# Redesigning a nanobody against ATP synthase subunit epsilon

A lone tryptophan sits in a strand near the C-terminus of this target, the F-type H+-transporting ATPase subunit epsilon from Peptostreptococcus. The binder was a 125-residue nanobody, numbered here sequentially along the chain and not by an antibody scheme. All structures and effects on binding were computed from predictions of the interface, not measured.

Target sequence: MFKLKVVTPHKTFYDEIAEMVIFKTIVGDRAILRGHVPIVTGIKEGKLKIKKDGKFMYAEIGNGFVTVDPNSETVIVTERAEWGAEE

Starting nanobody: QVQLVESGGGSVQAGGSLRLSCAASGKLRNFYSVGWFRQAPGKEREGVAALQVFLGKTYYADSVKGRFTVSLDNAKNTVYLQMNSLKPEDTALYYCAAFRTGGSDLFKEERYDYWGQGTQVTVSA

Here is the predicted structure of the unmutated complex.
Amino acid sequence: MFKLKVVTPHKTFYDEIAEMVIFKTIVGDRAILRGHVPIVTGIKEGKLKIKKDGKFMYAEIGNGFVTVDPNSETVIVTERAEWGAEE
Amino acid sequence: QVQLVESGGGSVQAGGSLRLSCAASGKLRNFYSVGWFRQAPGKEREGVAALQVFLGKTYYADSVKGRFTVSLDNAKNTVYLQMNSLKPEDTALYYCAAFRTGGSDLFKEERYDYWGQGTQVTVSA
């Protein structure tokens, strides 16, 4: 598990432990789990998937970027974020 | 422009039961959690129960644990608070609240973006 924060210009959307987060990039989907190498990369608008307590939660997010630090702490900065259904 | 509407309040004798309802004008799956808060006369508003919408995880204040149950009916887009074994100290104005931000502290009042007008619960000795 690792700490995940998802922020928008208006508020923090998510600030909690996660088992996995999946987001879209211009070259395809990327998953972050504990132990992922440090990275800074862009996020393409679309579905965000967050796994916690063995279940996925789904959100729609805008364009943005993600940072993963050496401790796997992950921050997503995005234009917007709303909870939604799996599509 | 999400609206929350509470119902089910009223007067009951100690030991009785009431079920509060909170109907949302928007889909409940657009929220991270829904919570119930209460304010007794002369006291600060306090968290009573909360439900994490996606995971179904429930949380209770120590003062109501074992007596109150929060639940979600997705078909009716409604959250319920079942209050059993009511005591005079449960007398308060009960509010339904919802917020969209994911996080672990579901009783932190300032996190809640949407509030109902409240429904009165009165428990007589």
């Amino acid at each position: 598990m690792f700490k995940l924060k998802v922020v928008t210009p208006h508020k923090t959307f998510y600030d909690e432990i996660a088992e996995m987060v999946i987001f879209k990039t211009i070259v395809g989907d990327r998953a972050i789990l504990r132990g992922h190498v440090p990275i800074v990369t862009g996020i393409k608008e679309g579905k965000l998937k967050i796994k916690k307590d063995g279940k996925f939660m789904y959100a729609e997010i805008g364009n943005g970027f993600v940072t993963v630090d050496p401790n796997s702490e992950t921050v997503i900065v995005t234009e917007r974020a709303e909870w939604g259904a799996e599509e | 422009q999400v609206q929350l509407v509470e119902s089910g309040g009223g007067s009951v004798q100690a030991g009785g039961s009431l079920r509060l309802s909170c109907a949302a004008s928007g889909k409940l799956r657009n929220f991270y959690s829904v919570g119930w808060f209460r304010q007794a006369p002369g006291k600060e508003r306090e968290g009573v129960a909360a439900l994490q919408v996606f995971l179904g995880k429930t949380y209770y204040a120590d003062s109501v644990k074992g007596r109150f149950t929060v639940s979600l009916d997705n078909a009716k887009n409604t959250v319920y608070l079942q209050m059993n074994s009511l005591k005079p100290e449960d007398t308060a104005l009960y509010y339904c609240a919802a917020f969209r931000t994911g996080g672990s502290d579901l009783f932190k009042e300032e996190r809640y973006d949407y509030w109902g007008q409240g429904t009165q619960v009165t428990v007589s000795a």

Each round altered the parent sequence, meaning the best design so far, and was judged against it. The starting nanobody had no reliable modelled position on the target.

## Round 1: Y32S

Binder Y32, in CDR1, had no contacts that could be assigned. With serine there, predicted binding was reduced. The pose remained uncertain, leaving no structural explanation, and the parent sequence was kept.

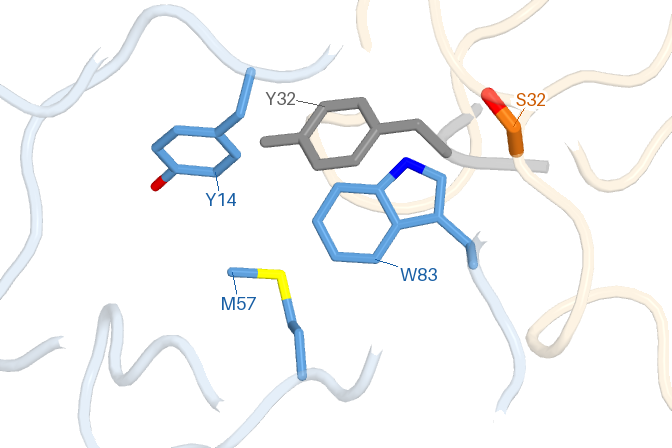
Y32S near target Y14, M57 and W83, with the old side chain in gray, the new in orange and target residues in blue. Dashes in these pictures mark polar contacts in a single prediction; the text counts only contacts that most of the models share.

## Round 2: L55T+G102N

Binder L55 in CDR2 and G102 in CDR3, both without known partners, took small polar side chains. The variant was predicted to bind more weakly and was dropped. It had no settled pose, and neither substitution could be blamed individually.

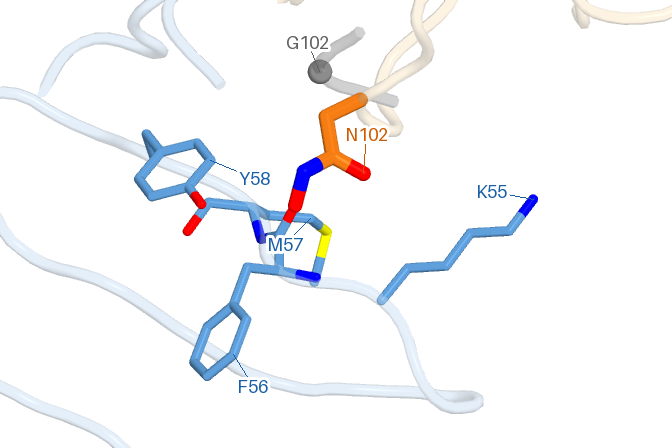
G102N near target K55, F56, M57 and Y58, with the old binder laid onto the new pose.

## Round 3: Y32L

Leucine offered a hydrophobic but nonaromatic replacement for binder Y32, whose partners were still unknown. Predicted binding fell, again without a dependable pose, so tyrosine stayed.

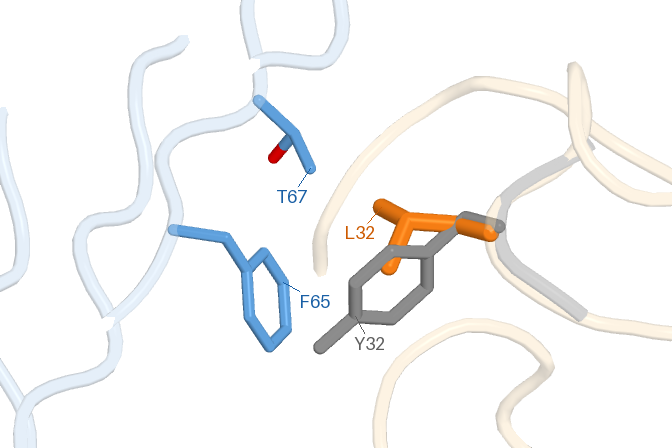
Y32L near target F65 and T67, with the old binder laid onto the new pose.

## Round 4: T101S+D113T

These substitutions removed a methyl group and a negative charge from the binder's CDR3, where neither residue had assignable contacts. The pair was predicted to weaken binding and was discarded. The model remained too uncertain to say why.

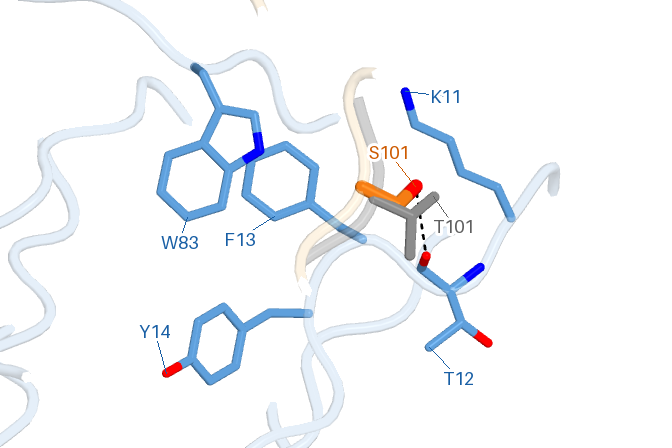
T101S near target K11, T12, F13, Y14 and W83.

## Round 5: Y32H

Histidine put a smaller, more polar ring in place of binder Y32, still unplaced on the target. Predicted binding was reduced, and no trustworthy pose emerged. An aromatic ring alone was apparently no substitute for tyrosine, which was retained.

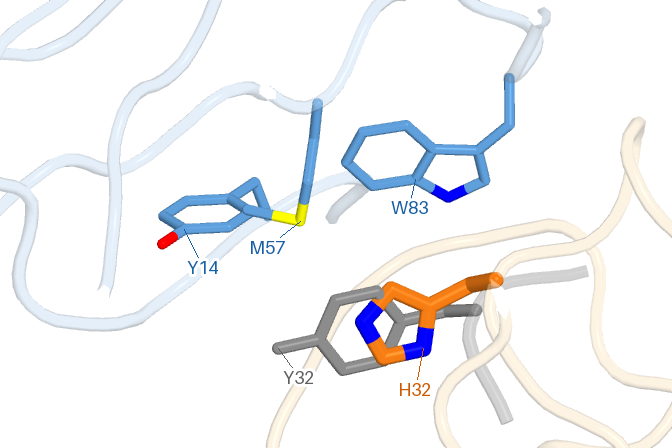
Y32H near target Y14, M57 and W83.

## Round 6: Y32N

Binder Y32, with no established contacts, became a short amide. This variant was predicted to bind more weakly and was set aside. Its placement was unresolved, though every replacement so far had fared worse than tyrosine.

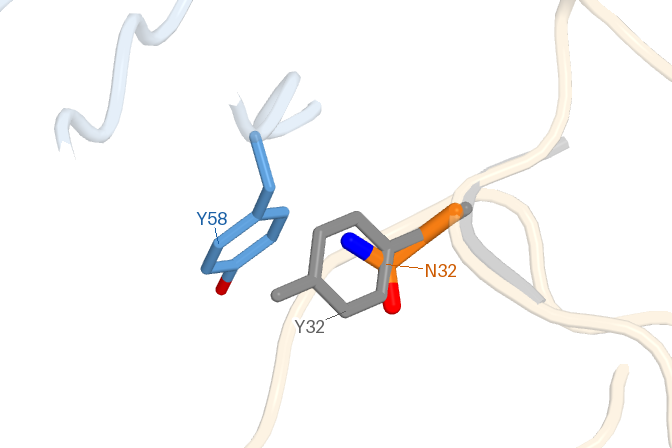
Y32N near target Y58, with the old binder laid onto the new pose.

## Round 7: F54Q

Binder F54, in CDR2 and without defined partners, became glutamine. Predicted binding was greatly improved, and this became the parent sequence.

The nanobody now adopted a credible pose, with Q54 resting against target M57. Glutamine can pack through its methylene groups while leaving its polar tip in water, which may suit this spot better than a rigid ring. With no reliable earlier pose to compare, that explanation is tentative.

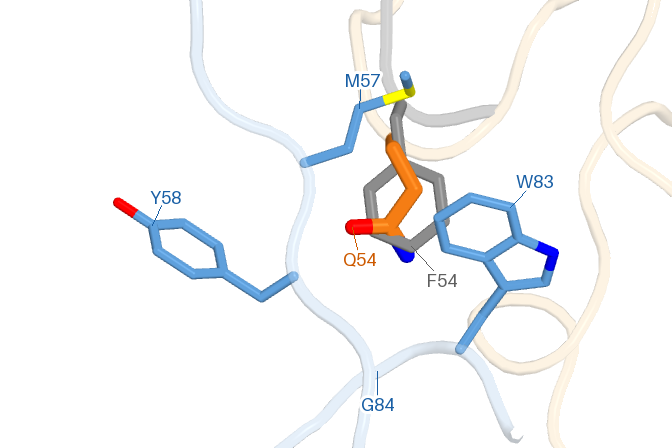
F54Q near target M57, Y58, W83 and G84.

## Round 8: L55S

Binder L55 lay against target K52, K55 and M57. Shortened to serine, it gave a design predicted to bind much more weakly, so leucine was kept.

S55 still touched target K55 and hydrogen-bonded to it through its own backbone, but no longer reached K52 or M57. Elsewhere, binder K57 gained packing against target D53, while binder N30 lost its hydrogen bond to the backbone of target W83. Lysine stems and methionine form a greasy surface, which leucine probably covered better than a small polar residue could.

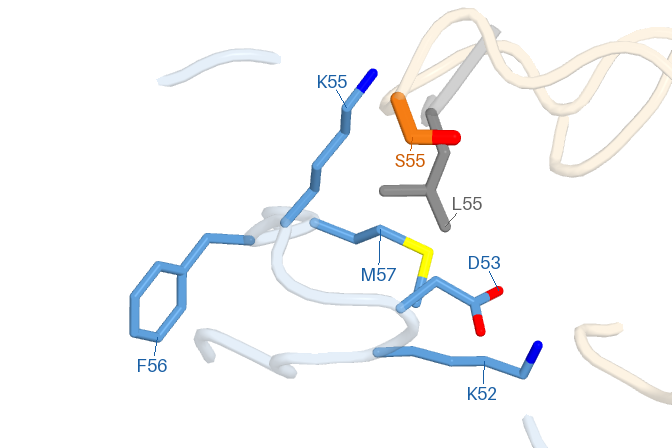
L55S near target K52, D53, K55, F56 and M57.

## Round 9: Y32K

Binder Y32 now nestled against target Y14, M57 and W83. Exchanging it for lysine sharply reduced predicted binding, and the substitution was rejected.

The variant no longer had a reliable pose. A broad tyrosine ring likely fits these aromatic and sulfur-containing neighbours better than a flexible, charged chain, a reading consistent with the earlier losses at this position.

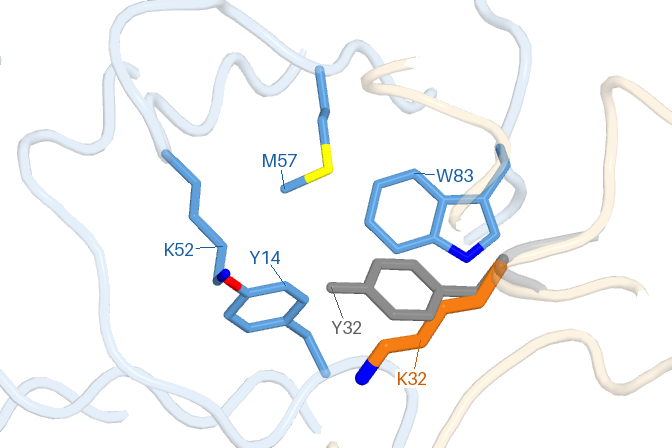
Y32K near target Y14, K52, M57 and W83, with the variant laid onto the earlier design's pose.

## Round 10: N30H

Binder N30, in CDR1, hydrogen-bonded to the backbone of target W83. With histidine, predicted binding was essentially unchanged, and the parent sequence stood.

H30 preserved that bond and also packed against and hydrogen-bonded to target E82, while binder T101 lost its packing on target F13. The changes may have cancelled, or the new contacts may have been worth little.

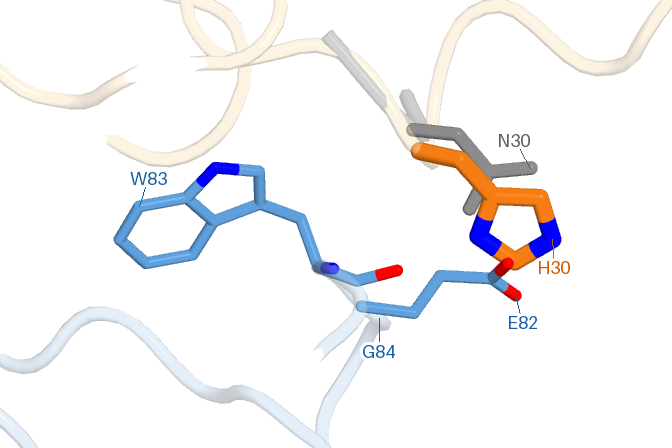
N30H near target E82, W83 and G84.

## Round 11: F99V

Binder F99, in CDR3, made no persistent contact with the target. The valine variant was predicted to bind far more tightly and became the parent sequence.

V99 made no lasting contact either, and binder T101 lost a hydrogen bond to the backbone of target T12, so the contacts do not explain the gain. A smaller, beta-branched residue may have helped CDR3 adopt a suitable shape.

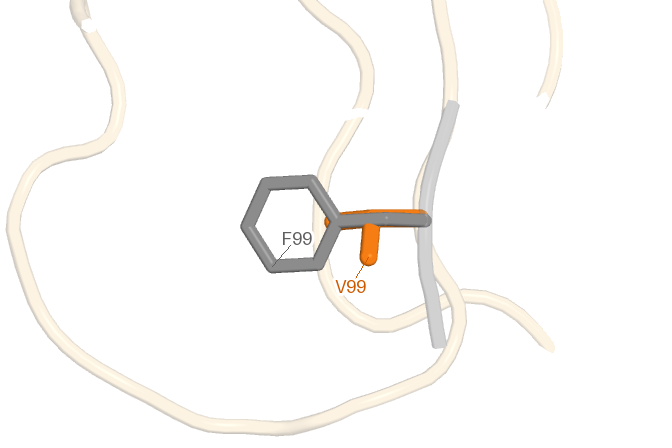
F99V, with no target residue close enough to be drawn.

## Round 12: E109V

Binder E109, further along CDR3, also lacked a steady partner on the target. Replacing it with valine left predicted binding about the same, and the change was not kept. V109 likewise stayed clear of the interface, suggesting that this charge mattered little.

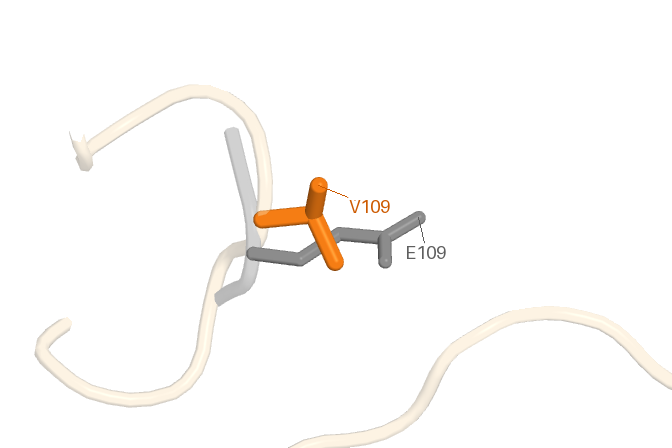
E109V, with no target residue close enough to be drawn.

## Round 13: N30G

Glycine removed the side chain of binder N30, the residue bonded to the backbone of target W83. Predicted binding was effectively unchanged, so asparagine remained.

G30 only grazed W83. Since neither added contacts with histidine nor a lost bond with glycine made much difference, position 30 appeared to contribute little.

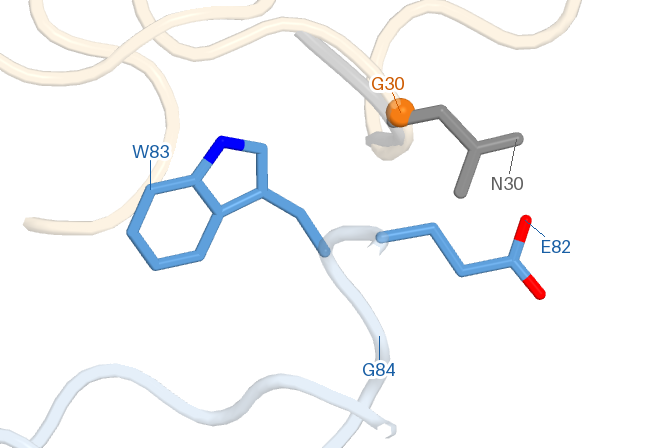
N30G near target E82, W83 and G84.

## Round 14: R100E+G103R

In CDR3, binder R100 hydrogen-bonded through its backbone to target W83, and G103 brushed target D15 and E16. Together the substitutions improved predicted binding, and both entered the parent sequence.

E100 kept the backbone bond and formed a salt bridge with target K11, whereas R103 made only glancing contact with target T12, D15 and E16. Binder T101 packed against target T12 and regained its bond to that residue's backbone, and the backbone of binder S104 bonded to target E16. Placing an acid near a lysine and a base near two acids plausibly improved the charge match, although neither substitution was tested alone.

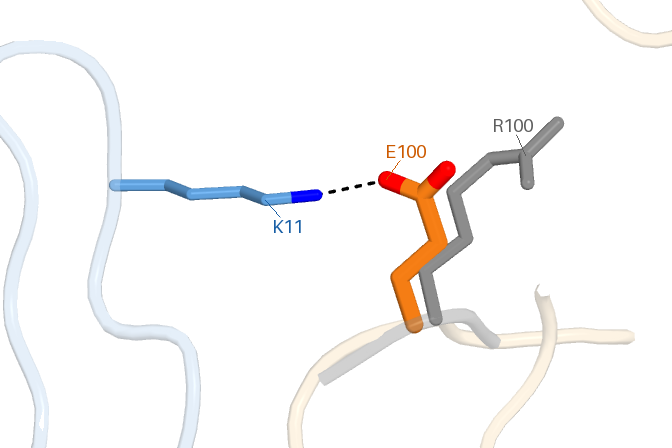
R100E near target K11.

## Round 15: G102K

Binder G102 formed backbone-to-backbone hydrogen bonds with target F13 and D15, much as neighbouring strands do in a sheet. Lysine here was predicted to weaken binding greatly and was not carried forward.

The model could no longer place the nanobody with confidence. Such close pairing may require glycine's small size or its unusual backbone freedom.

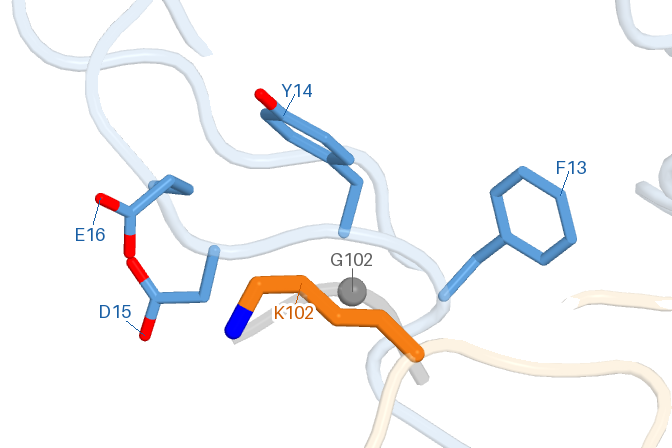
G102K near target F13, Y14, D15 and E16.

## Round 16: Y32H+R103K

In this parent sequence, binder Y32 packed against target M57 and W83, while R103 skimmed target T12, D15 and E16. The double variant was predicted to bind much more weakly and was dropped.

H32 touched W83 but not M57, and K103 packed against D15. Binder Q54 gained hydrogen bonds to the backbones of target Y58 and G84, and the backbone of binder L55 bonded to target K55. However, packing was lost between binder R29 and target G84, binder Q54 and target W83, and binder L55 and target K52. The new bonds apparently could not compensate. Y32H is the likelier cause, given round 5, but R103K may have contributed.

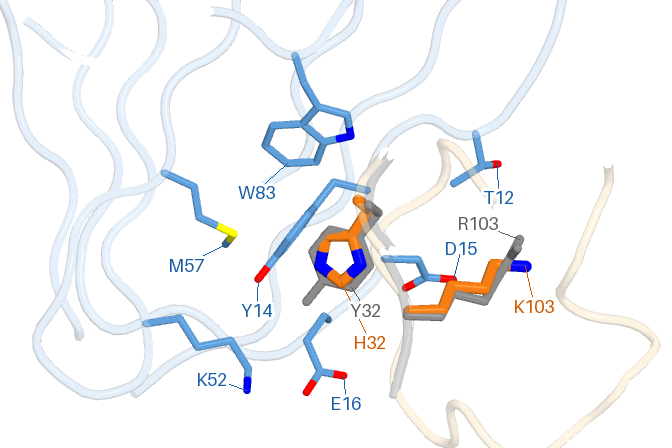
Y32H+R103K near target T12, Y14, D15, E16, K52, M57 and W83.

## Round 17: G102V

Binder G102, paired with the backbone of target F13 and D15, became valine. Predicted binding was greatly reduced, and glycine was retained.

V102 kept the pairing and added packing against target Y14, E16 and W83. Binder T101 gained contact with target K11 but lost its bond to the T12 backbone, and binder R29 left target G84. The added bulk may have strained the loop or shifted its neighbours. Glycine's advantage over both valine and lysine, and over asparagine in round 2's pair, is consistent with a spot that tolerates side chains poorly.

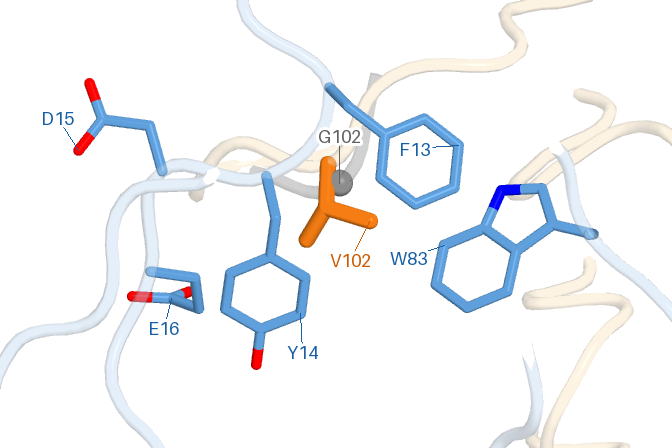
G102V near target F13, Y14, D15, E16 and W83.

## The best design

The best design came from round 14 and carried F54Q+F99V+R100E+G103R. It had a confidently modelled interface and was predicted to bind far more tightly than the starting nanobody.

Final sequence: QVQLVESGGGSVQAGGSLRLSCAASGKLRNFYSVGWFRQAPGKEREGVAALQVQLGKTYYADSVKGRFTVSLDNAKNTVYLQMNSLKPEDTALYYCAAVETGRSDLFKEERYDYWGQGTQVTVSA

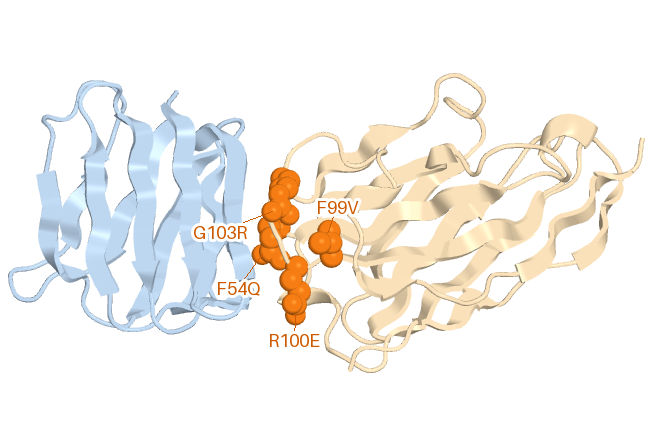
The final complex, with the target in pale blue, the binder in pale orange and side chains that differ from the start as orange spheres.

## What this target wants from a binder

The predictions favor covering the target's hydrophobic patch around M57 and W83. Binder Y32 supplied a broad aromatic ring, Q54 a flexible amide that lay against both residues, and L55 a nonpolar side chain spanning target K52, K55 and M57. At the rim, binder K57 formed a salt bridge with target D53, and R29 rested on target G84, though neither was varied.

Along the target strand from K11 to E16, the predictions favor close backbone pairing through binder G102, supported by hydrogen bonds from T101 and S104. An acid at binder position 100 and arginine at 103 were favored as a pair. Valine was preferred to phenylalanine at 99 despite making no steady contact, while positions 30 and 109 tolerated the replacements tried.

The predictions argue against replacing binder Y32, making L55 small and polar, restoring phenylalanine at 54 or 99, or adding a side chain at 102. Extra contacts were no guarantee of better predicted binding, especially when existing packing or hydrogen bonds were lost along the way.